Target, a peptidoglycan peptidase from Methylotenera sp.: MKLIFSRRRHLGSWLIRFITWSEYSHVDLVLDENLLIGAIAGEGVVLGKVNDRLAKSSKAVMMHIPVKELDVSEAFAIGQLGKQYDWLGVIGIGLKRNWQEDDKWSCAELVASILAAGGQRPFDAKYHHRITPQHLLSLNFEKTRLK

Starting antibody Fv: VH: QVQLQESGPGLVKPSETLSLTCTVSGGSGLSEYALLGWIRQPPGKGLEWIGSILANVIKPYNPSLKSRVTISVDTSKNQFSLKMNSMTAADTAVYYCARLDLTETPWNTMTPNFNIMYWGQGTLVTVSS VL: QSALTQPPSVSGAPGQRVAISCTGSSANNGTVGIVHWYQQLPRTAPKLLIYGNSNRASGVPDRFSGSQSGTSASLVITGLQPEDEADYFCQSFDNRRAAQVFGTGTKVTVL

Structure prediction before any mutation:
Amino acid sequence: MKLIFSRRRHLGSWLIRFITWSEYSHVDLVLDENLLIGAIAGEGVVLGKVNDRLAKSSKAVMMHIPVKELDVSEAFAIGQLGKQYDWLGVIGIGLKRNWQEDDKWSCAELVASILAAGGQRPFDAKYHHRITPQHLLSLNFEKTRLK
Amino acid sequence: QVQLQESGPGLVKPSETLSLTCTVSGGSGLSEYALLGWIRQPPGKGLEWIGSILANVIKPYNPSLKSRVTISVDTSKNQFSLKMNSMTAADTAVYYCARLDLTETPWNTMTPNFNIMYWGQGTLVTVSS
Amino acid sequence: QSALTQPPSVSGAPGQRVAISCTGSSANNGTVGIVHWYQQLPRTAPKLLIYGNSNRASGVPDRFSGSQSGTSASLVITGLQPEDEADYFCQSFDNRRAAQVFGTGTKVTVL
């Protein structure tokens, strides 16, 4: 599966990156050439277009992560559509997320859970609510700079 | 207004493959981001979901039918299809094509509601020697 | 086998109130999720009646209403009319299986 890490063109994204020493504030999972799924504050778990996400980003990188059962990961991802952001197990961090428009812990938790459904479990499931885009990027799989 | 119409054989022999086509007319036709499905209803019985297709690529199927079912889309013809292998008498039913609710937002994201907005008329498929 | 359970039939005289329950689990934790309702008149295709638990589809009379309480959903018909005699199905989405799940169906009879 392919992941897109992005740096949003938003003042909240800049502040988050400054505080966390992170280059990226968001992660989405690619379902097809121009189709992605991700958790977005105010929208929840939605489908989006790769070209639109890149147009709204100042920086982006793609990372390829192998999974054993791609169709299982895709079915799990579809099952998450329409769910709200705060059910992703980050209730105690809600105050930080309220002023950080980008939902980097919830977006990363969604992606980590989708990968786990297909047999790729780089993190213990009980810690998925604490995973950030930077933790996923640090897994050091093959990367391609997009912007 | 959007209309869906099933076409295909009404009679299929046991062990053969059912092939049905749904033609979408009215509205803007099929978009590349449509959520489409097939449902069946045995005579005098309830509704059974066969499978769906999202954005021409993601194909969740009913697990009990998954080994025998293929759904495909031809957006250039405003059509989508169902193929079901190894038909038996238990597969005798009215088959409906469907378009589910998937709406593009002003932010170029899409949020499905998974309700069936539009149903075809239904076509009876009988499996008999 | 993951059907939602509905009563097989309900009946009422014209003008009366009938309610149809929809119970079961379409999700991991025993909730029914977001529920939609379909009316199927005799020898016709189903049509959307209620979506998103409580929203009436276009052209659906005010006498039809829906609600959801986590573990069950309900379709209520007030002021029952002869033309309401039909089969009614609930439907939800099973998040774990990415699957559409229909109720067992309820025949409404107008006495």

Heavy-chain (HC) and light-chain (LC) residues are numbered sequentially along each chain, and residues without a chain label belong to the target. All structures and binding effects here were computed, not measured.

The site combined a strand region, including E43, V46 and L47, with a helix carrying A75, I78 and G79. In the starting model, HC CDR3 lay along the strand, LC CDR3 met the helix, and HC CDR2 reached both. Each variant was built on the parent, the best design up to that point.

## Variant 1: HC M110F

HC M110F was predicted to leave binding about the same. Methionine packed against L47 and made a backbone-to-backbone hydrogen bond with it. Phenylalanine kept both interactions and also reached L35, but the extra hydrophobic contact brought no evident gain. The parent was retained.

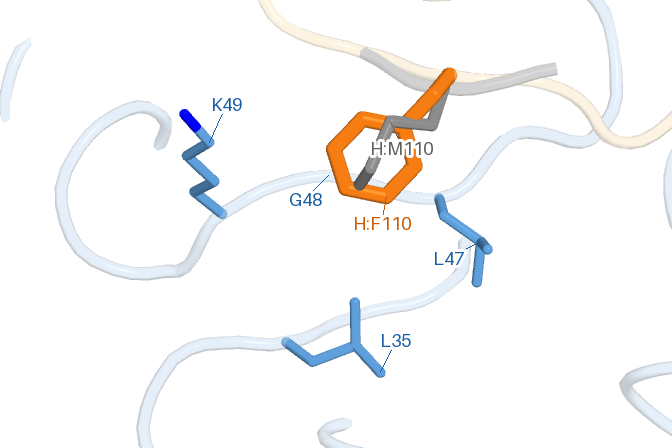
HC M110F near target L35, L47 and K49, with the old side chain gray, the new one orange and target residues blue. In every panel, a dashed line is a polar contact in that particular model; the text follows the consensus of the predictions, so the two can differ.

## Variant 2: HC Y33D + HC W107F

This pair was predicted to weaken binding greatly and was dropped. HC Y33, in CDR1, had hydrogen-bonded to N34 and rested against L35 and K49. HC W107, in CDR3, had packed against E43, with a backbone hydrogen bond to K56. The variant could not be placed reliably on the target, leaving the cause unresolved.

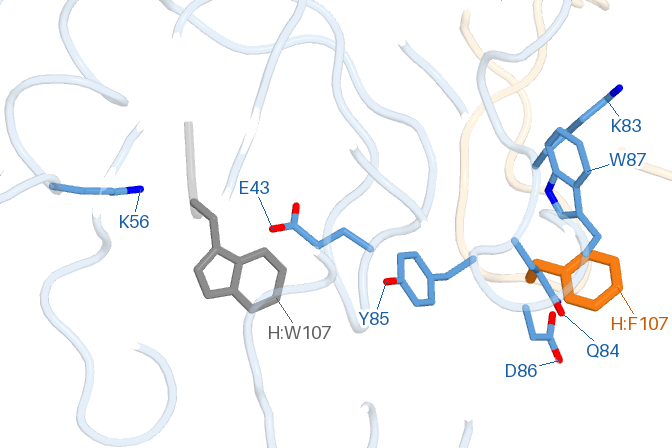
HC W107F laid onto the parent's pose, with target E43, K56 and K83 through W87.

## Variant 3: HC Y33D + LC N95H

Little change in binding was expected from HC Y33D + LC N95H, so the parent stayed. Aspartate gave up the tyrosine's contacts and only grazed K49, while HC L54 picked up L35. In LC CDR3, histidine preserved asparagine's packing and hydrogen bond to the G79 backbone, as another hydrogen-bond donor could. Tolerance of HC Y33D here cast suspicion on HC W107F in variant 2.

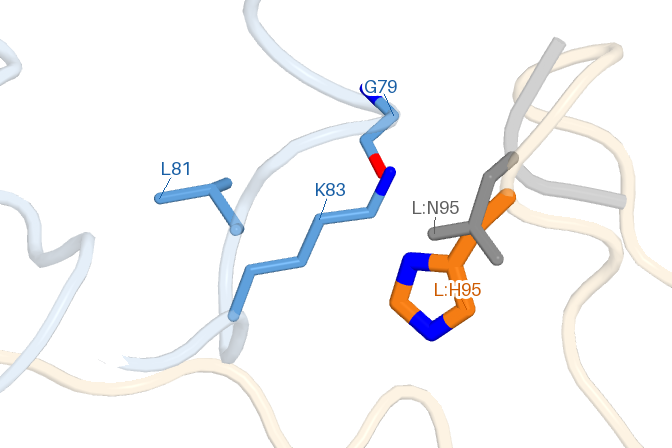
LC N95H beside target G79, L81 and K83.

## Variant 4: HC L54I + HC V57L

These HC CDR2 replacements were expected to hurt and were not kept. HC L54 had spanned L47 and I78, whereas isoleucine touched only I78. At HC 57, leucine packed against D32 as valine had. Isoleucine branches closer to the backbone and may have bridged strand and helix less well, although neither replacement was tested alone.

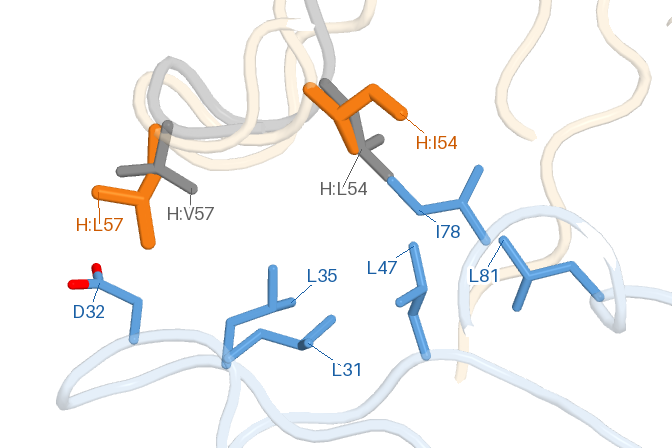
HC L54I + HC V57L among target L31, D32, L35, L47, I78 and L81.

## Variant 5: HC E104D + LC F93N

Predicted binding weakened sharply with this combination, which was discarded. HC E104, in CDR3, had only brushed K49, while LC F93 had covered I78 and G79. No dependable pose emerged. Exchanging an aromatic ring on the helix for a small polar amide seemed the likelier cause.

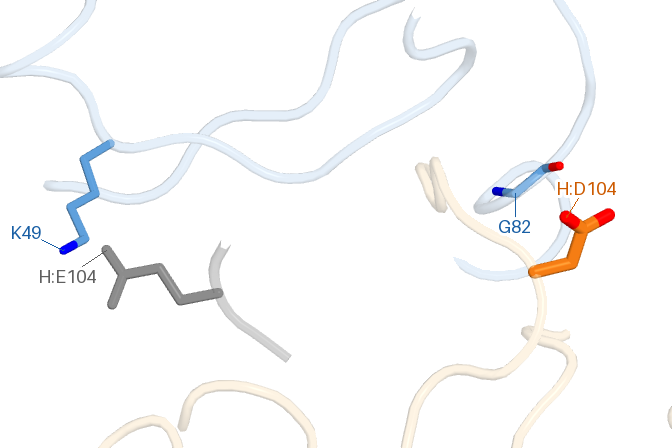
HC E104D laid onto the parent's pose, near target K49 and G82.

## Variant 6: HC I58F + HC T111S

HC I58F + HC T111S was expected to hurt badly, and the parent stood. HC I58 had fitted against L31 and I78, whereas HC T111 had scarcely reached V46. A rigid phenyl ring may have been too large for the isoleucine's space, but the uncertain pose could not confirm this.

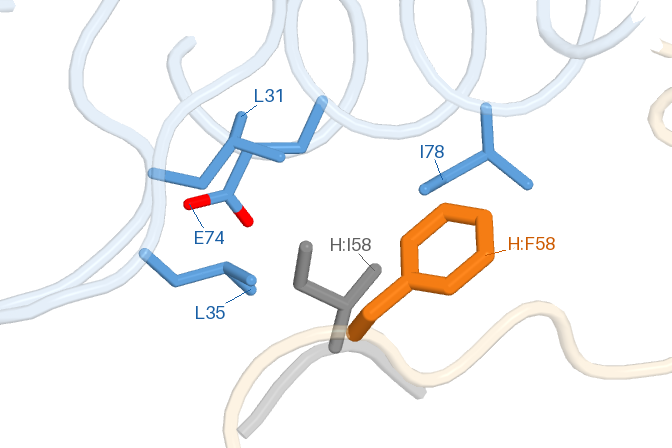
HC I58F laid onto the parent's pose, with target L31, L35, E74 and I78.

## Variant 7: HC Y33Q + LC A98G

This variant was predicted to weaken binding and was set aside. Glutamine held none of the tyrosine's contacts with N34, L35 and K49. LC A98 had nestled against A75 and I78, but glycine only skimmed A75. Since variant 3 had tolerated losing the tyrosine, the missing methyl group or glycine's added flexibility plausibly mattered more.

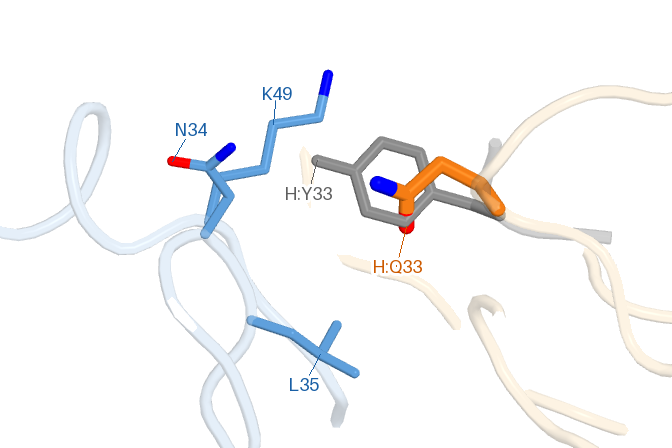
HC Y33Q near target N34, L35 and K49.

## Variant 8: HC W107K

HC W107K was predicted to be roughly neutral and was not adopted. Lysine kept the packing against E43 and the backbone hydrogen bond to K56. The indole ring thus appeared dispensable, though a positive charge near E43 offered no clear advantage.

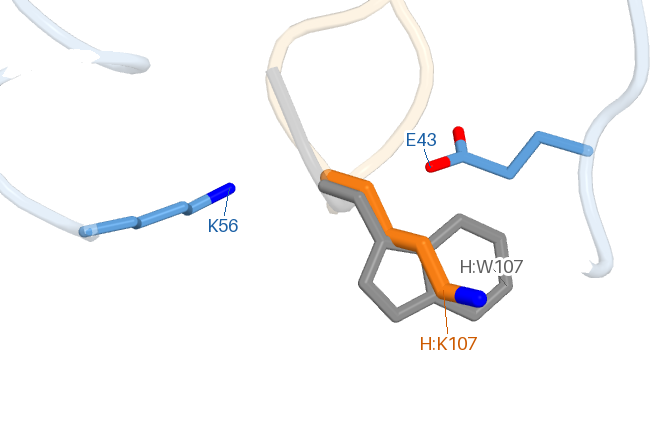
HC W107K with target E43 and K56.

## Variant 9: HC P60T + LC G33N

Together, HC P60T + LC G33N were predicted to strengthen binding, and this variant became the parent. Proline in HC CDR2 had made no lasting target contact, whereas threonine packed against I78, extending coverage of the helix. Neither glycine nor asparagine at LC 33, in CDR1, engaged the target steadily. Threonine offered the visible explanation, but both replacements alter backbone freedom and their effects were not separated.

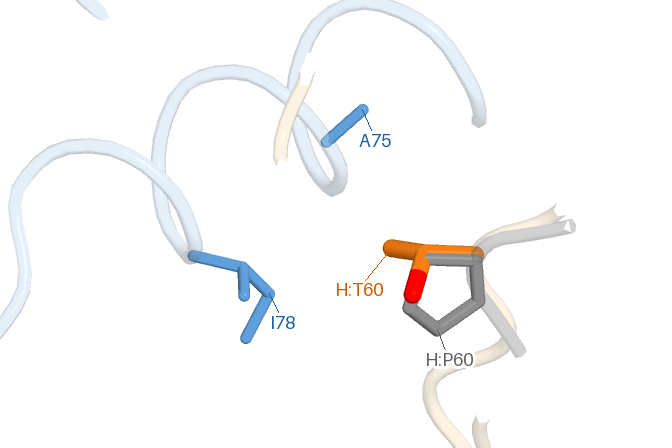
HC P60T beside target A75 and I78.

## Variant 10: HC V57A + HC I58E

These replacements were expected to hurt severely and were rejected. Alanine still touched D32, as valine had. HC I58 had packed against L31, E74 and I78; glutamate lost L31 and brought its negative charge close to E74. The HC Y33 hydrogen bond to N34 and LC F93 contact with I78 also disappeared. Charge repulsion at a partly hydrophobic spot probably contributed.

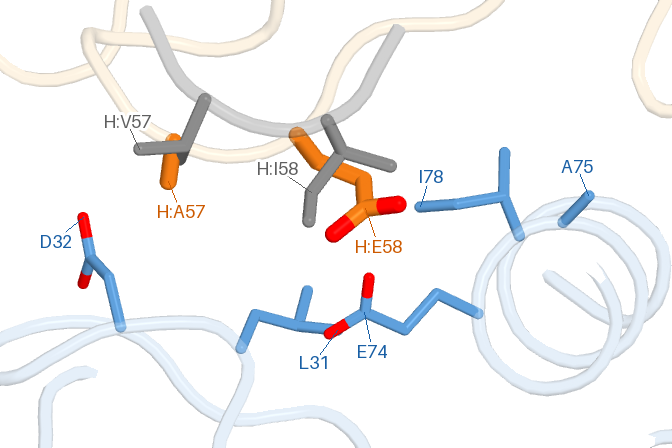
HC V57A + HC I58E with target L31, D32, E74, A75 and I78.

## Variant 11: HC W107F + LC F93K

Binding was predicted to weaken greatly with this pair, so the parent was unchanged. The antibody shifted, and HC F107 lay against L47 instead of the tryptophan's partners, E43 and K56. Lysine at LC 93 lost the ring's hold on I78 and G79, and LC N95 lost its hydrogen bond to G79. A charged side chain likely suited this nonpolar patch poorly, although HC W107F remained a suspect too.

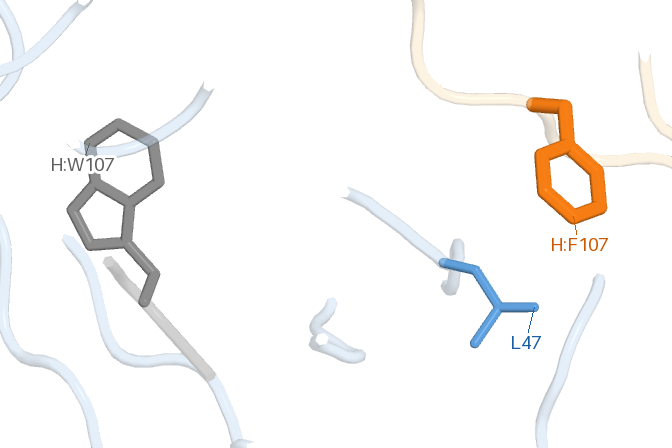
HC W107F near target L47, with the parent laid onto the variant's pose.

## Variant 12: HC M110F + LC A98V

No appreciable change in binding was predicted, and neither replacement was kept. HC F110 preserved methionine's interactions with L47 and added K49. LC V98 contacted A75 and I78 just as alanine had, while LC F93 slipped off I78. Extra bulk was apparently accommodated without benefit.

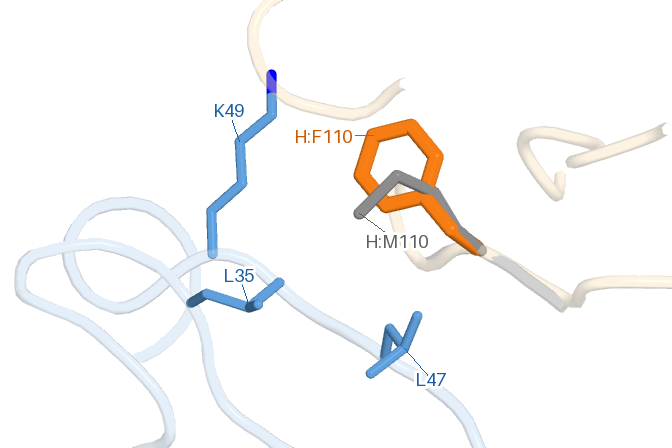
HC M110F with target L35, L47 and K49.

## Variant 13: HC M110A

HC M110A was expected to help and joined HC P60T + LC G33N in the new parent. Alanine gave up methionine's packing against L47 but kept the backbone hydrogen bond. The antibody settled differently: HC L102 in CDR3 now reached L47, and HC L54 gained I78 and L81. Meanwhile, HC Y33 released N34 and K49, and LC F93 left I78. The small side chain seemingly made room for a better overall fit that neither methionine nor phenylalanine allowed.

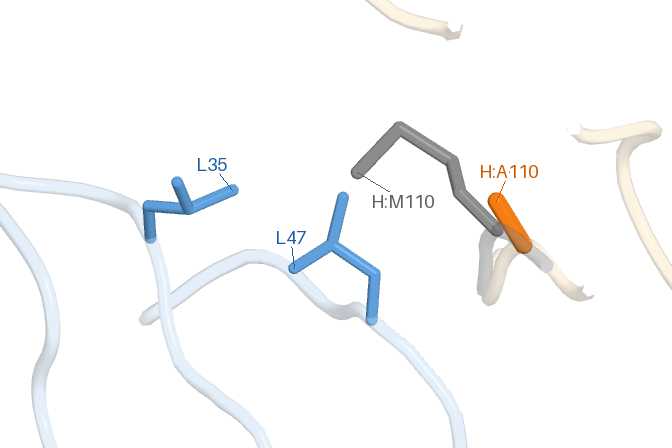
HC M110A near target L35 and L47.

## Variant 14: HC L54I + HC T109N

This pair was predicted to weaken binding drastically and was not carried forward. HC L54 had contacted L47, I78 and L81, while HC T109 had hydrogen-bonded to E43 and packed against V46. The new pose was too uncertain to interpret. Asparagine can donate a hydrogen bond but lacks threonine's methyl group, and HC L54I had also featured in variant 4, so either could have contributed.

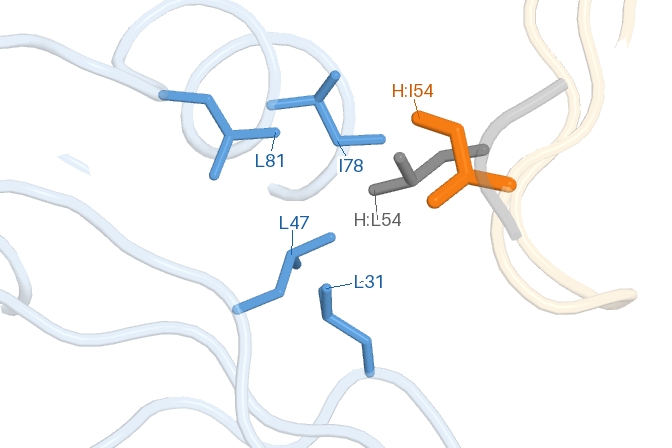
HC L54I with target L31, L47, I78 and L81.

## Variant 15: HC A110F

HC A110F was expected to hurt, so alanine stayed. Phenylalanine retained the backbone hydrogen bond and packed against L47 and K49. The pose shifted, restoring HC Y33 to N34, L35 and K49 but separating HC L54 from L81, HC L102 from L47 and HC P112 from G82. This near reversal of variant 13 supported the inference that bulk here obstructed the better fit.

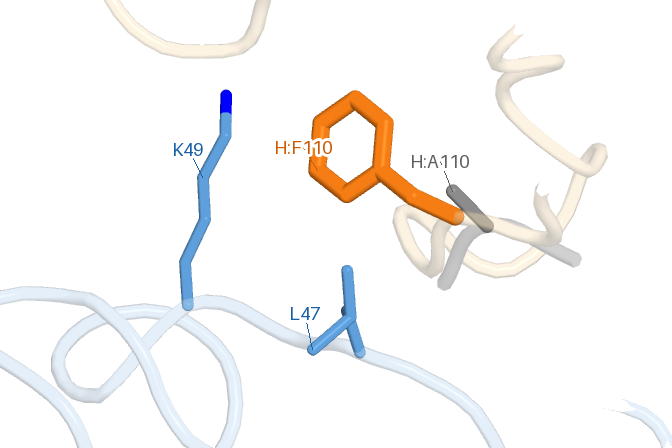
HC A110F beside target L47 and K49.

## Variant 16: HC V57H + LC T31Y

Predicted binding held about level with HC V57H + LC T31Y, and the parent remained. Histidine turned valine's packing against D32 into a hydrogen bond. In LC CDR1, threonine had grazed K83, D102 and W105, and tyrosine grazed only D102. HC L54 lost L81 and HC I58 lost I78, perhaps offsetting the new polar contact.

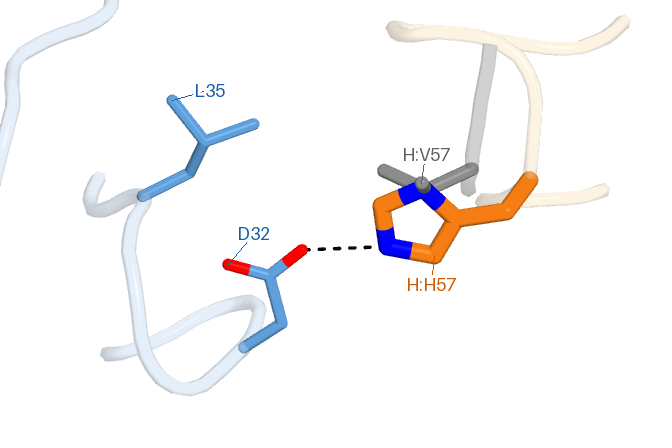
HC V57H near target D32 and L35.

## The resulting design

The best design was variant 13, carrying HC P60T + HC M110A + LC G33N: VH: QVQLQESGPGLVKPSETLSLTCTVSGGSGLSEYALLGWIRQPPGKGLEWIGSILANVIKTYNPSLKSRVTISVDTSKNQFSLKMNSMTAADTAVYYCARLDLTETPWNTATPNFNIMYWGQGTLVTVSS VL: QSALTQPPSVSGAPGQRVAISCTGSSANNGTVNIVHWYQQLPRTAPKLLIYGNSNRASGVPDRFSGSQSGTSASLVITGLQPEDEADYFCQSFDNRRAAQVFGTGTKVTVL

It was predicted to bind far more strongly than the starting antibody, with a confidently modelled interface. In this model, HC T60 rested on A75, LC N33 hydrogen-bonded to K83, and LC N95 hydrogen-bonded to Q80. Salt bridges joined HC E32 to K49 and framework residue HC K66 to D71.

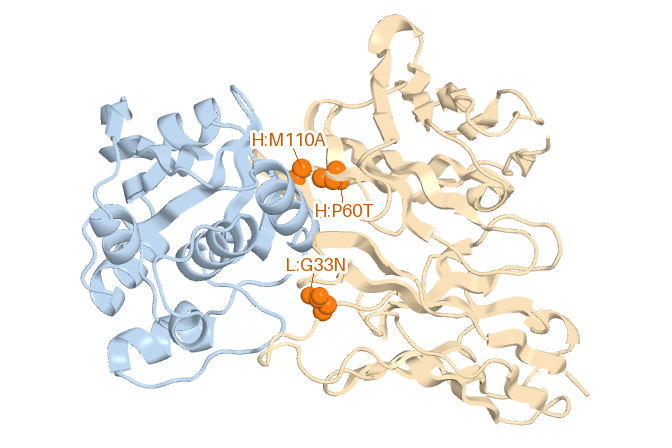
The final complex, with the target pale blue, the antibody pale orange and side chains that differ from the start as orange spheres.

## What the predictions favor

Along the strand, the predictions favored a small residue at HC 110, keeping the backbone hydrogen bond to L47 while letting HC L102 approach. HC T109 supplied a hydroxyl for E43 and a methyl for V46.

The patch formed by L31, L47, I78 and L81 suited aliphatic side chains, namely HC L54 and HC I58. The helix face at A75, F76 and G79 suited an aromatic ring at LC 93, a hydrogen-bond donor at LC 95 and a small nonpolar residue at LC 98. HC T60 and LC N33 were favored as a pair, while HC 33 and HC 57 appeared more permissive.

The clearest thing to avoid was bulk at HC 110. Paired replacements also argued, less directly, against acidic or aromatic residues at HC 58, polar or charged residues at LC 93, glycine at LC 98, isoleucine at HC 54 and phenylalanine at HC 107.